# Mutating a nanobody against an Acb2/Tad1 hairpin domain protein

The target is an Acb2/Tad1 hairpin domain-containing protein from the Terrabacteria group, possibly just one domain of it: MSKETIARNFTYHKPTDEQDSLYQSIRAKGRELAELIEDKCPGSREKSLAMTKLEECVMWANASVARNISEGDAS

The starting binder is a 122-residue nanobody: QVQLQESGGGLVQAGGSLRLSCAASGNIISRSINGWYRQAPGKEREFVAGIARSGGTEYADSVKGRFTISRDNAKNTVYLQMNSLKPEDTAVYYCAVFIPDPEDPFYTYFYWGQGTQVTVSS

Computed backbone of the complex, before any changes:
């Protein structure tokens, strides 16, 4: 149901303010590119694949931020 | 509710092998990016291996050729086969599951297992 309920069963890592800022920036650019592809590319297998790859790109970028505790964090 | 259960850690001599398993509840492994990370005492958590939804794999340079990540979507399980183990591989190994939000595919939820100890004696 809620993020807090899920976190009780696993180690959910709440982002720091710096991490969250990065996630929001990456999300915004990913969404911007996704909207361009949706609007301008004809429906096709290639378009569906491109959207899948873009989602994976964002997920990996976020994972890099999520696993690092950088000097910019409140560490 | 998402639950991760890690297993397969233990004590092994250098040159030996272990296979780690991370079983997830529900049918989530096929929709996620999955990874193994490790953390030795006094060090930061580091990437070991990852597998994308498409099946593509990536490895840290220190483990390439020795470790293999794989996934069985039917069993909702991710594996890490660790061969030719070295004392430097001693760490707590964490399963990681990164799942997109159903309402926003560019928002990612990050779930970590509790960790399983791997100790490689010289």
């Amino acid at each position: 149901m809620s993020k807090e309920t899920i976190a009780r069963n696993f180690t959910y890592h709440k982002p720091t303010d710096e991490q969250d800022s990065l996630y929001q920036s990456i999300r915004a650019k990913g969404r911007e590119l996704a909207e361009l592809i949706e609007d301008k590319c004809p429906g096709s297998r290639e378009k569906s694949l491109a959207m899948t790859k873009l989602e994976e790109c964002v997920m990996w970028a976020n994972a890099s931020v999520a696993r690092n505790i950088s000097e910019g964090d409140a560490s | 509710q998402v639950q991760l259960q890690e297993s397969g850690g233990g004590l092994v001599q250098a040159g030996g092998s272990l296979r780690l398993s991370c079983a997830a509840s529900g049918n989530i492994i096929s929709r996620s990016i999955n990874g193994w990370y490790r953390q030795a005492p006094g060090k930061e958590r580091e990437f070991v291996a990852g597998i994308a939804r498409s099946g593509g794999t990536e490895y840290a340079d220190s483990v390439k050729g020795r470790f293999t990540i794989s996934r069985d979507n039917a069993k909702n399980t991710v594996y890490l086969q660790m061969n030719s183990l070295k004392p430097e591989d001693t760490a707590v190994y964490y399963c990681a599951v990164f799942i997109p939000d159903p309402e926003d595919p560019f928002y990612t939820y990050f779930y970590w297992g509790q960790g399983t100890q791997v100790t490689v004696s010289s």

The site is mostly helical. It offers charged side chains (Arg27, Arg31, Glu55, Glu56) alongside nonpolar ones (Ala34, Leu54, Val58, Met59, Trp60, Ala63). The nanobody meets it with its three binding loops, CDR1 to CDR3, and part of its framework. Nanobody numbering is sequential rather than by an antibody scheme.

All structures and outcomes here are computed, not measured. Each round mutates the parent sequence, the best design so far, and is compared with it.

## Round 1: threonine 108 to isoleucine, phenylalanine 110 to lysine

Q: Do these two CDR3 mutations favour binding or disfavour it?

A: They strongly favour it, the prediction says, and the variant becomes the parent sequence. Thr108 hydrogen-bonds to target Asn62, whereas Ile108 lies against Val58, Met59 and Asn62. Lys110 keeps phenylalanine's contacts with target Tyr23 and Asn62, loses Ala66, and supplies its own hydrogen bond to Asn62. The pair plausibly adds nonpolar burial while keeping a polar partner for Asn62, though neither mutation can be credited alone.

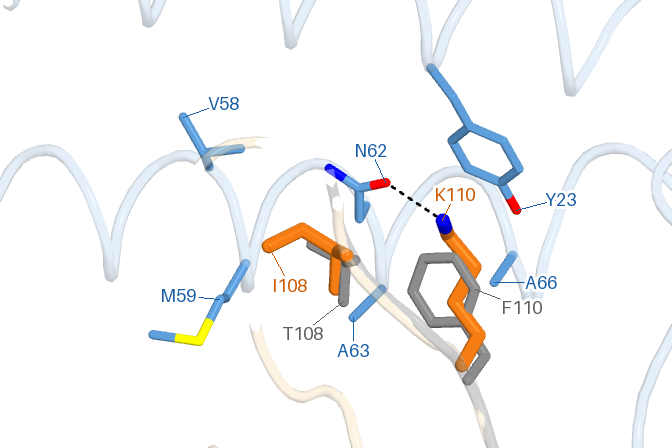
Threonine 108 to isoleucine and phenylalanine 110 to lysine near target Tyr23, Val58, Met59 and Asn62, with old side chains gray, new ones orange and target residues blue. Dashes in these pictures mark polar contacts in a single prediction; the text counts only contacts that most of the models share.

## Round 2: tyrosine 107 to histidine

Q: Is histidine here a good idea or a bad idea for binding?

A: A bad idea; predicted binding drops sharply. In CDR3, Tyr107 rests against target Arg27, but the variant has no reliable modelled placement. Histidine's smaller ring may be a poorer partner for arginine's flat, charged end.

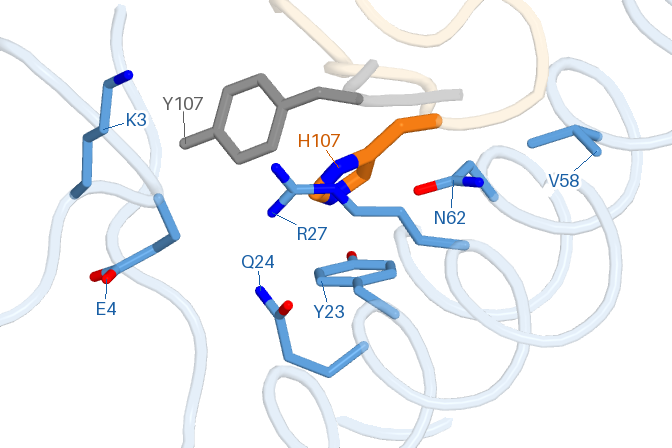
Tyrosine 107 to histidine, laid onto the parent's pose, near target Tyr23, Gln24 and Arg27.

## Round 3: isoleucine 33 to phenylalanine, lysine 110 to serine

Q: Is binding preserved, improved or reduced following these mutations?

A: Greatly reduced, in the model. Ile33 in CDR1 touches target Met59 and Trp60, and Lys110 hydrogen-bonds to target Asn62. The variant's position is uncertain. Phenylalanine may crowd its neighbours, or serine may be too short to replace lysine.

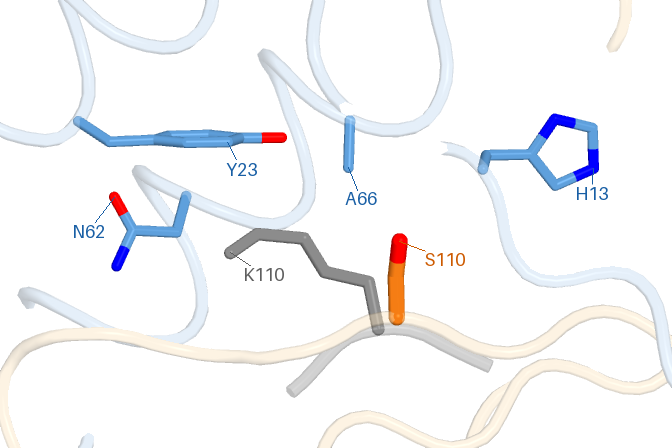
Lysine 110 to serine, with target Tyr23, Asn62 and Ala66.

## Round 4: proline 100 to leucine

Q: Gain, loss or no change from this CDR3 mutation?

A: A large predicted loss. Pro100 sits against target Met59, and with leucine no convincing complex emerges. Both are nonpolar, so what goes missing may be proline's compact shape or its restraint on the loop backbone.

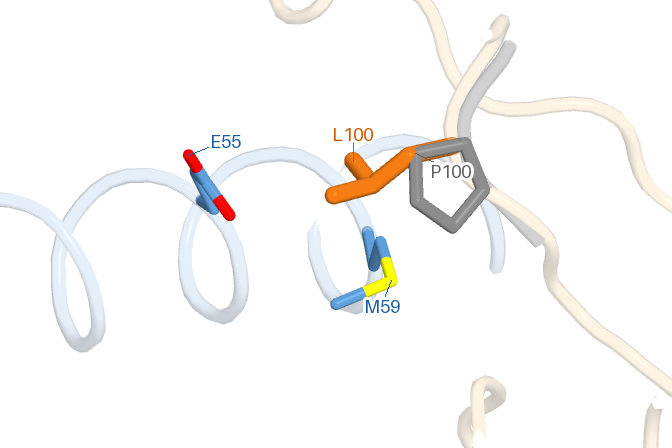
Proline 100 to leucine, overlaid on the parent's pose, beside target Glu55 and Met59.

## Round 5: glycine 50 to phenylalanine, phenylalanine 106 to tyrosine

Q: Is this variant worth synthesizing if my goal is tighter binding?

A: No, it is predicted to bind much worse. Gly50 in CDR2 only grazes target Trp60. Phe106 in CDR3 nestles among target Arg27, Gly30, Arg31, Ala34, Leu54, Glu55 and Val58. The variant cannot be placed with confidence; either the bulk at 50 or a buried hydroxyl at 106 could be responsible.

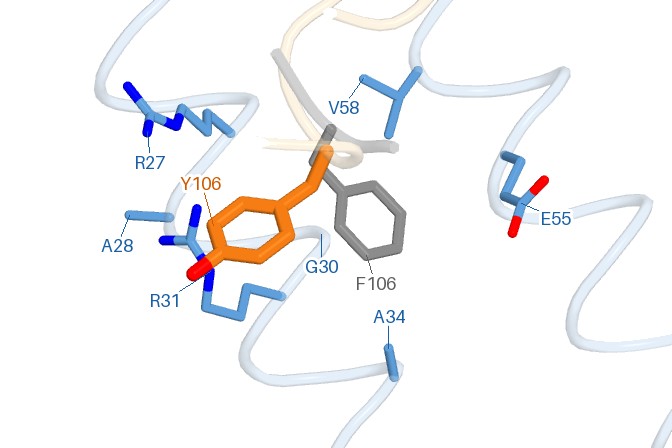
Phenylalanine 106 to tyrosine, laid onto the parent's pose, among target Arg27, Gly30, Arg31 and Ala34.

## Round 6: proline 105 to arginine

Q: Does the arginine variant gain or lose affinity for the target?

A: It gains predicted affinity and becomes the parent sequence. In CDR3, Pro105 simply touches target Glu55. Arg105 keeps that contact and forms salt bridges with Glu55 and Glu38. A long, positive side chain seems well suited to this acidic patch.

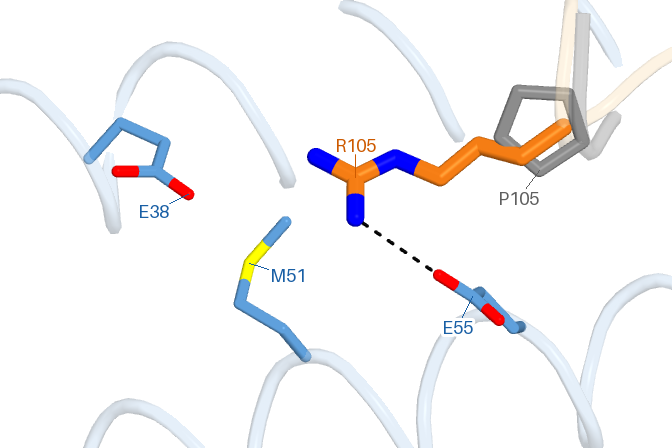
Proline 105 to arginine, with target Glu38, Met51 and Glu55.

## Round 7: phenylalanine 98 to valine

Q: Does valine here favour binding or disfavour it?

A: It strongly disfavours predicted binding. Phe98 in CDR3 covers target Ala63, while the variant finds no dependable pose. Alanine projects so little from its helix that a large side chain is probably needed to reach it.

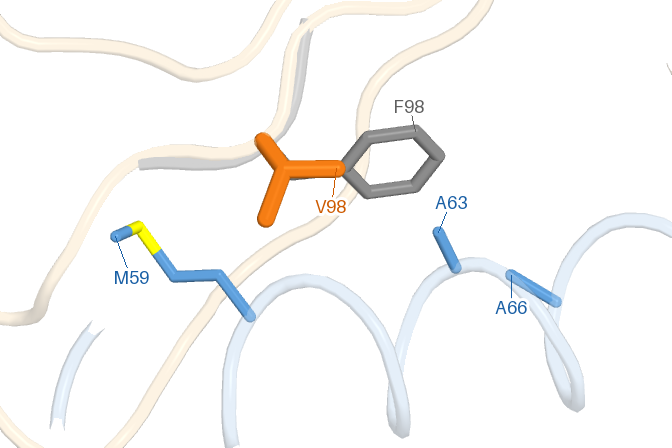
Phenylalanine 98 to valine, overlaid on the parent's pose, near target Met59, Ala63 and Ala66.

## Round 8: aspartate 104 to asparagine

Q: Is this CDR3 mutation a good or bad idea?

A: A bad idea; computed affinity falls steeply. Asp104 forms salt bridges with target Arg27 and Arg31, and the variant has no trustworthy placement. Asparagine is nearly the same size but neutral, which points to the negative charge as the important feature.

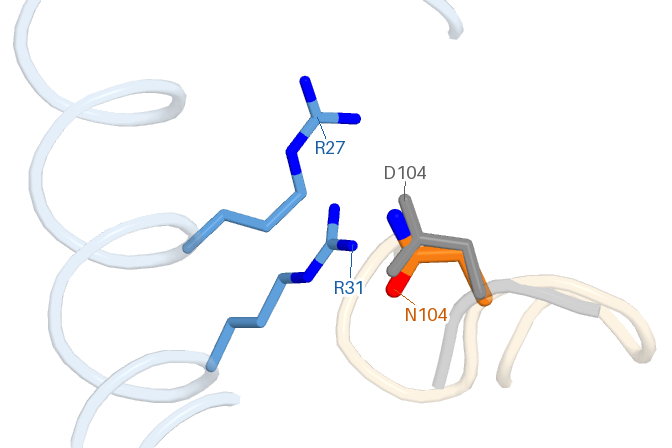
Aspartate 104 to asparagine, with target Arg27 and Arg31.

## Round 9: aspartate 104 to glutamine, arginine 105 to histidine

Q: Do these mutations preserve, improve or reduce binding?

A: They reduce predicted binding severely, leaving the pose unresolved. In the parent, Asp104 pairs with two target arginines and Arg105 with two target glutamates. Neutral glutamine and mostly uncharged histidine probably sustain neither set of salt bridges.

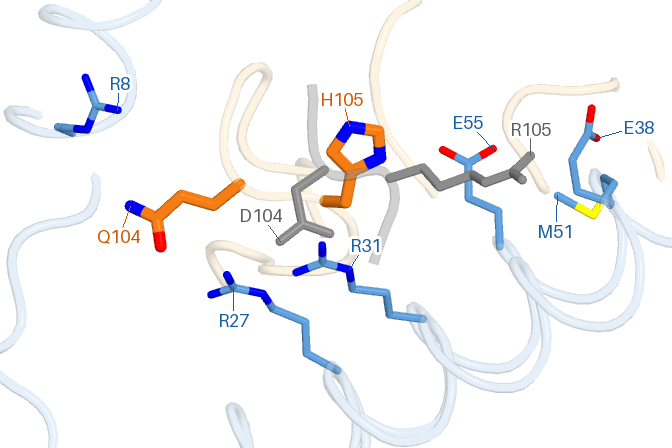
Aspartate 104 to glutamine and arginine 105 to histidine, with target Arg27, Arg31, Glu38 and Glu55.

## Round 10: isoleucine 33 to leucine, isoleucine 108 to threonine

Q: Gain, loss or no change from this pair?

A: A large loss, by prediction. Leu33 touches target Met59 and Trp60 just as isoleucine does. Thr108 recovers its hydrogen bond to target Asn62 but gives up Val58 and Met59, and binder Lys110 loses its own bond to Asn62. The lost nonpolar contact at 108 is a likely cause, though other contacts shift too.

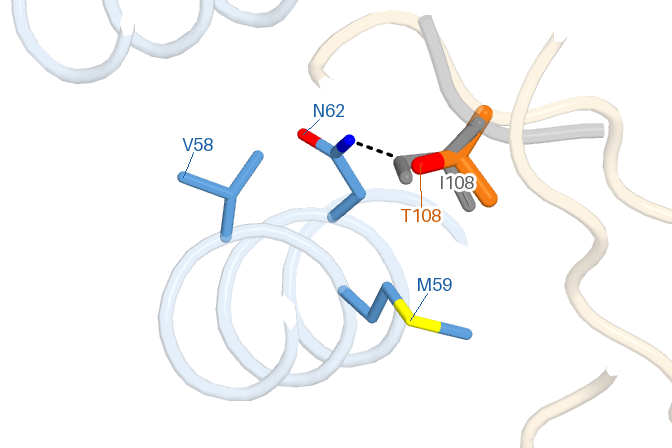
Isoleucine 108 to threonine, with target Val58, Met59 and Asn62.

## Round 11: arginine 105 to tyrosine, phenylalanine 106 to leucine

Q: Is this variant worth making for tighter binding?

A: No, its expected binding is far weaker, and no clear pose emerges. Tyrosine cannot replace Arg105's salt bridges to target Glu38 and Glu55, and leucine may underfill Phe106's pocket. Either could account for the drop.

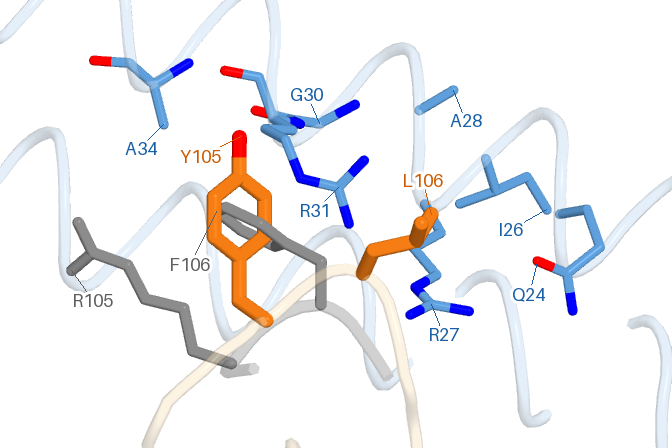
Arginine 105 to tyrosine and phenylalanine 106 to leucine, laid onto the parent's pose, near target Arg27, Gly30 and Arg31.

## Round 12: arginine 105 to histidine, phenylalanine 106 to glutamine

Q: Does this variant gain or lose affinity?

A: It loses much of its predicted affinity and cannot be reliably positioned. Histidine likely weakens the pairing with the target glutamates, while glutamine puts a polar amide where Phe106's ring meets target Ala34, Leu54 and Val58.

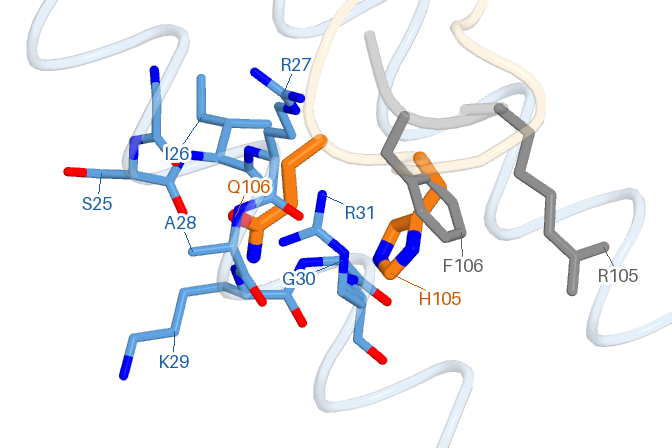
Arginine 105 to histidine and phenylalanine 106 to glutamine, overlaid on the parent's pose, near target Arg27, Gly30 and Arg31.

## Round 13: glycine 50 to leucine, tyrosine 107 to glutamine

Q: Do these mutations favour binding or disfavour it?

A: They heavily disfavour it in the model. Leu50 makes fuller contact with target Trp60 than glycine does, and Gln107 keeps tyrosine's contact with target Arg27 while adding a hydrogen bond. These contacts do not explain the loss, although losing the tyrosine ring would fit round 2.

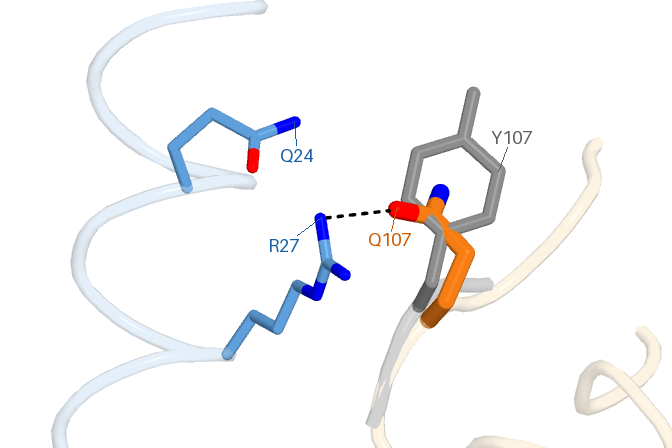
Tyrosine 107 to glutamine, with target Gln24 and Arg27.

## Round 14: isoleucine 33 to leucine, tyrosine 109 to arginine

Q: Is this pair a good idea or a bad idea?

A: A good idea; predicted affinity rises, and the variant becomes the parent sequence. Leu33 retains the contacts with target Met59 and Trp60, and CDR3 position 109 has no consistent target contact before or after. Binder Phe47 gains contact with Trp60, while binder Arg53 loses target Glu56 and Met59. The reason for the gain is unclear. Leucine evidently can be accommodated at 33, which strengthens the case against Thr108 in round 10.

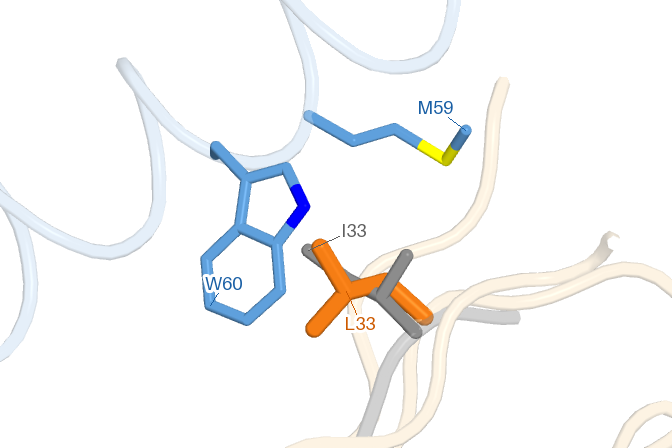
Isoleucine 33 to leucine, with target Met59 and Trp60.

## Round 15: aspartate 104 to tyrosine

Q: Is binding preserved, improved or reduced with tyrosine here?

A: Sharply reduced, by prediction. The salt bridges to target Arg27 and Arg31 vanish, Tyr104 makes no lasting target contact, and the nanobody shifts position. As with asparagine, the missing charge is the likely cause.

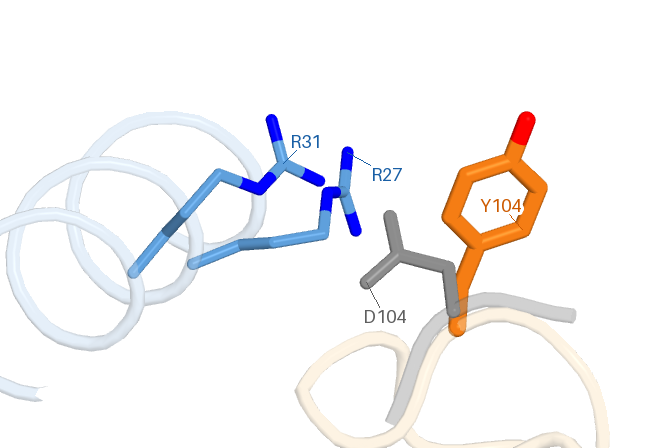
Aspartate 104 to tyrosine, with target Arg27 and Arg31.

## Round 16: arginine 53 to lysine, arginine 105 to phenylalanine

Q: Gain, loss or no change from replacing these arginines?

A: A large computed loss. In CDR2, Lys53 preserves arginine's salt bridge with target Glu55. Arg105, which in this parent pairs only with Glu55, gives way to a phenylalanine with no stable target contact. That makes 105 the likelier culprit, though neither mutation is tested alone.

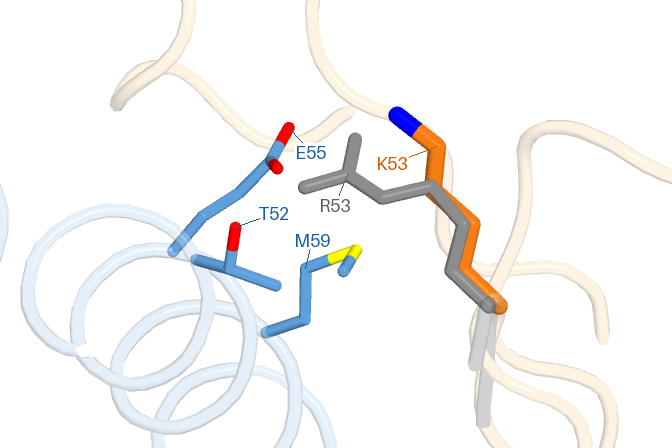
Arginine 53 to lysine, with target Thr52, Glu55 and Met59.

## Round 17: phenylalanine 98 to glutamine, aspartate 104 to tryptophan

Q: Would this variant be worth synthesizing for tighter binding?

A: No, it is predicted to bind far worse, with no credible pose. Phe98 now covers target Ala63 and Ala66, a nonpolar surface that probably suits glutamine poorly. Tryptophan also removes the charge that pairs with target Arg27 and Arg31.

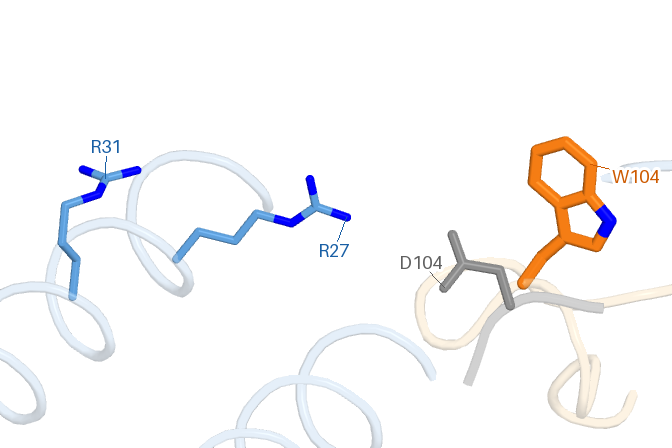
Aspartate 104 to tryptophan, with target Arg27 and Arg31.

## Round 18: phenylalanine 106 to aspartate, tyrosine 107 to arginine

Q: Is affinity gained or lost in this variant?

A: Predicted affinity is lost by a wide margin, and the placement is uncertain. Aspartate would bring a charge into Phe106's partly nonpolar pocket, and arginine may repel target Arg27, against which Tyr107 rests.

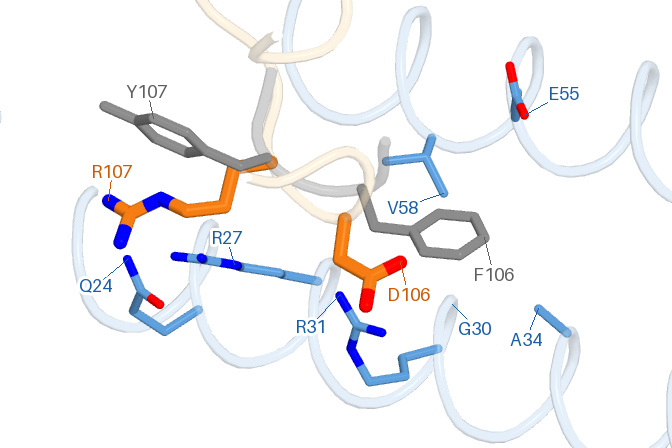
Phenylalanine 106 to aspartate and tyrosine 107 to arginine, laid onto the parent's pose, near target Arg27, Arg31 and Val58.

## Round 19: phenylalanine 98 to histidine, tyrosine 107 to serine

Q: Do these mutations favour binding or disfavour it?

A: They strongly disfavour predicted binding, and the model settles on no firm arrangement. Histidine is a smaller, more polar cover for target Ala63 and Ala66, and serine offers target Arg27 no ring. Both may contribute.

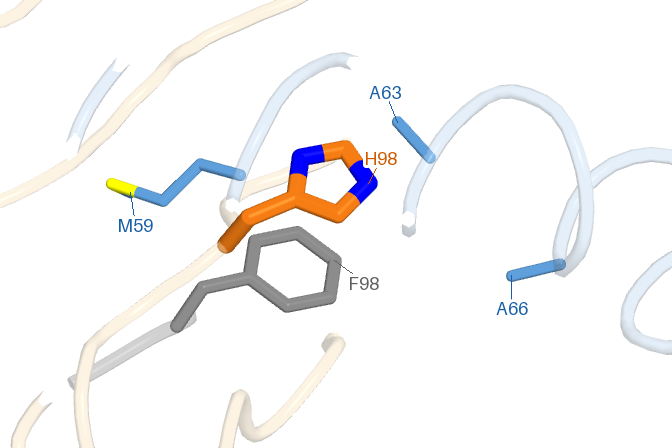
Phenylalanine 98 to histidine, with target Met59, Ala63 and Ala66.

## The final design

The best design is the round 14 variant: QVQLQESGGGLVQAGGSLRLSCAASGNIISRSLNGWYRQAPGKEREFVAGIARSGGTEYADSVKGRFTISRDNAKNTVYLQMNSLKPEDTAVYYCAVFIPDPEDRFYIRKYWGQGTQVTVSS

It carries isoleucine 33 to leucine, proline 105 to arginine, threonine 108 to isoleucine, tyrosine 109 to arginine and phenylalanine 110 to lysine. Its predicted binding is far better than the starting nanobody's, with moderate confidence in the modelled interface.

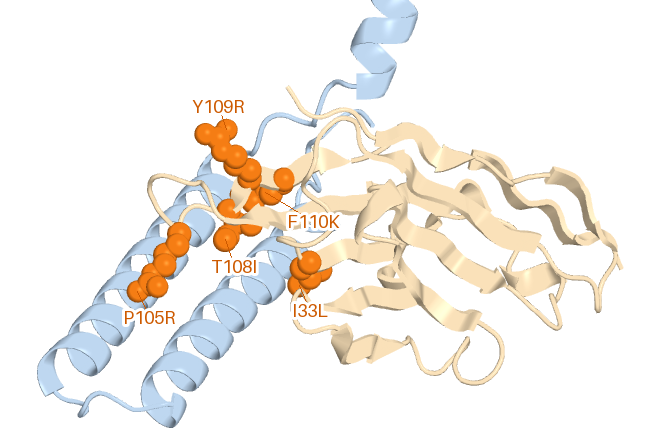
The whole final complex, with the target pale blue, the binder pale orange and side chains that differ from the start as orange spheres.

## What this target wants from a binder

The predictions favour a CDR3 that matches both the target's charges and its nonpolar surface. They favour aspartate at binder position 104, facing target Arg27 and Arg31, and arginine at 105, facing Glu55, which binder Arg53 also engages. They favour aromatic rings at 98 over target Ala63 and Ala66, at 107 against Arg27, and at 106 in the pocket between helices, although Phe106 is only ever mutated alongside another residue.

Around target Val58, Met59 and Trp60, the favoured binder residues are nonpolar: Leu33, Pro100 and Ile108, with Lys110 nearby bonding to target Asn62. Arg109 is retained without a clear role.

The predictions argue against neutralizing Asp104, shrinking Phe98 or Tyr107, and replacing Pro100 with leucine. On the weaker evidence of paired mutations, they also discourage removing the charge at 105, replacing Phe106, returning to threonine at 108, and adding bulk at Gly50.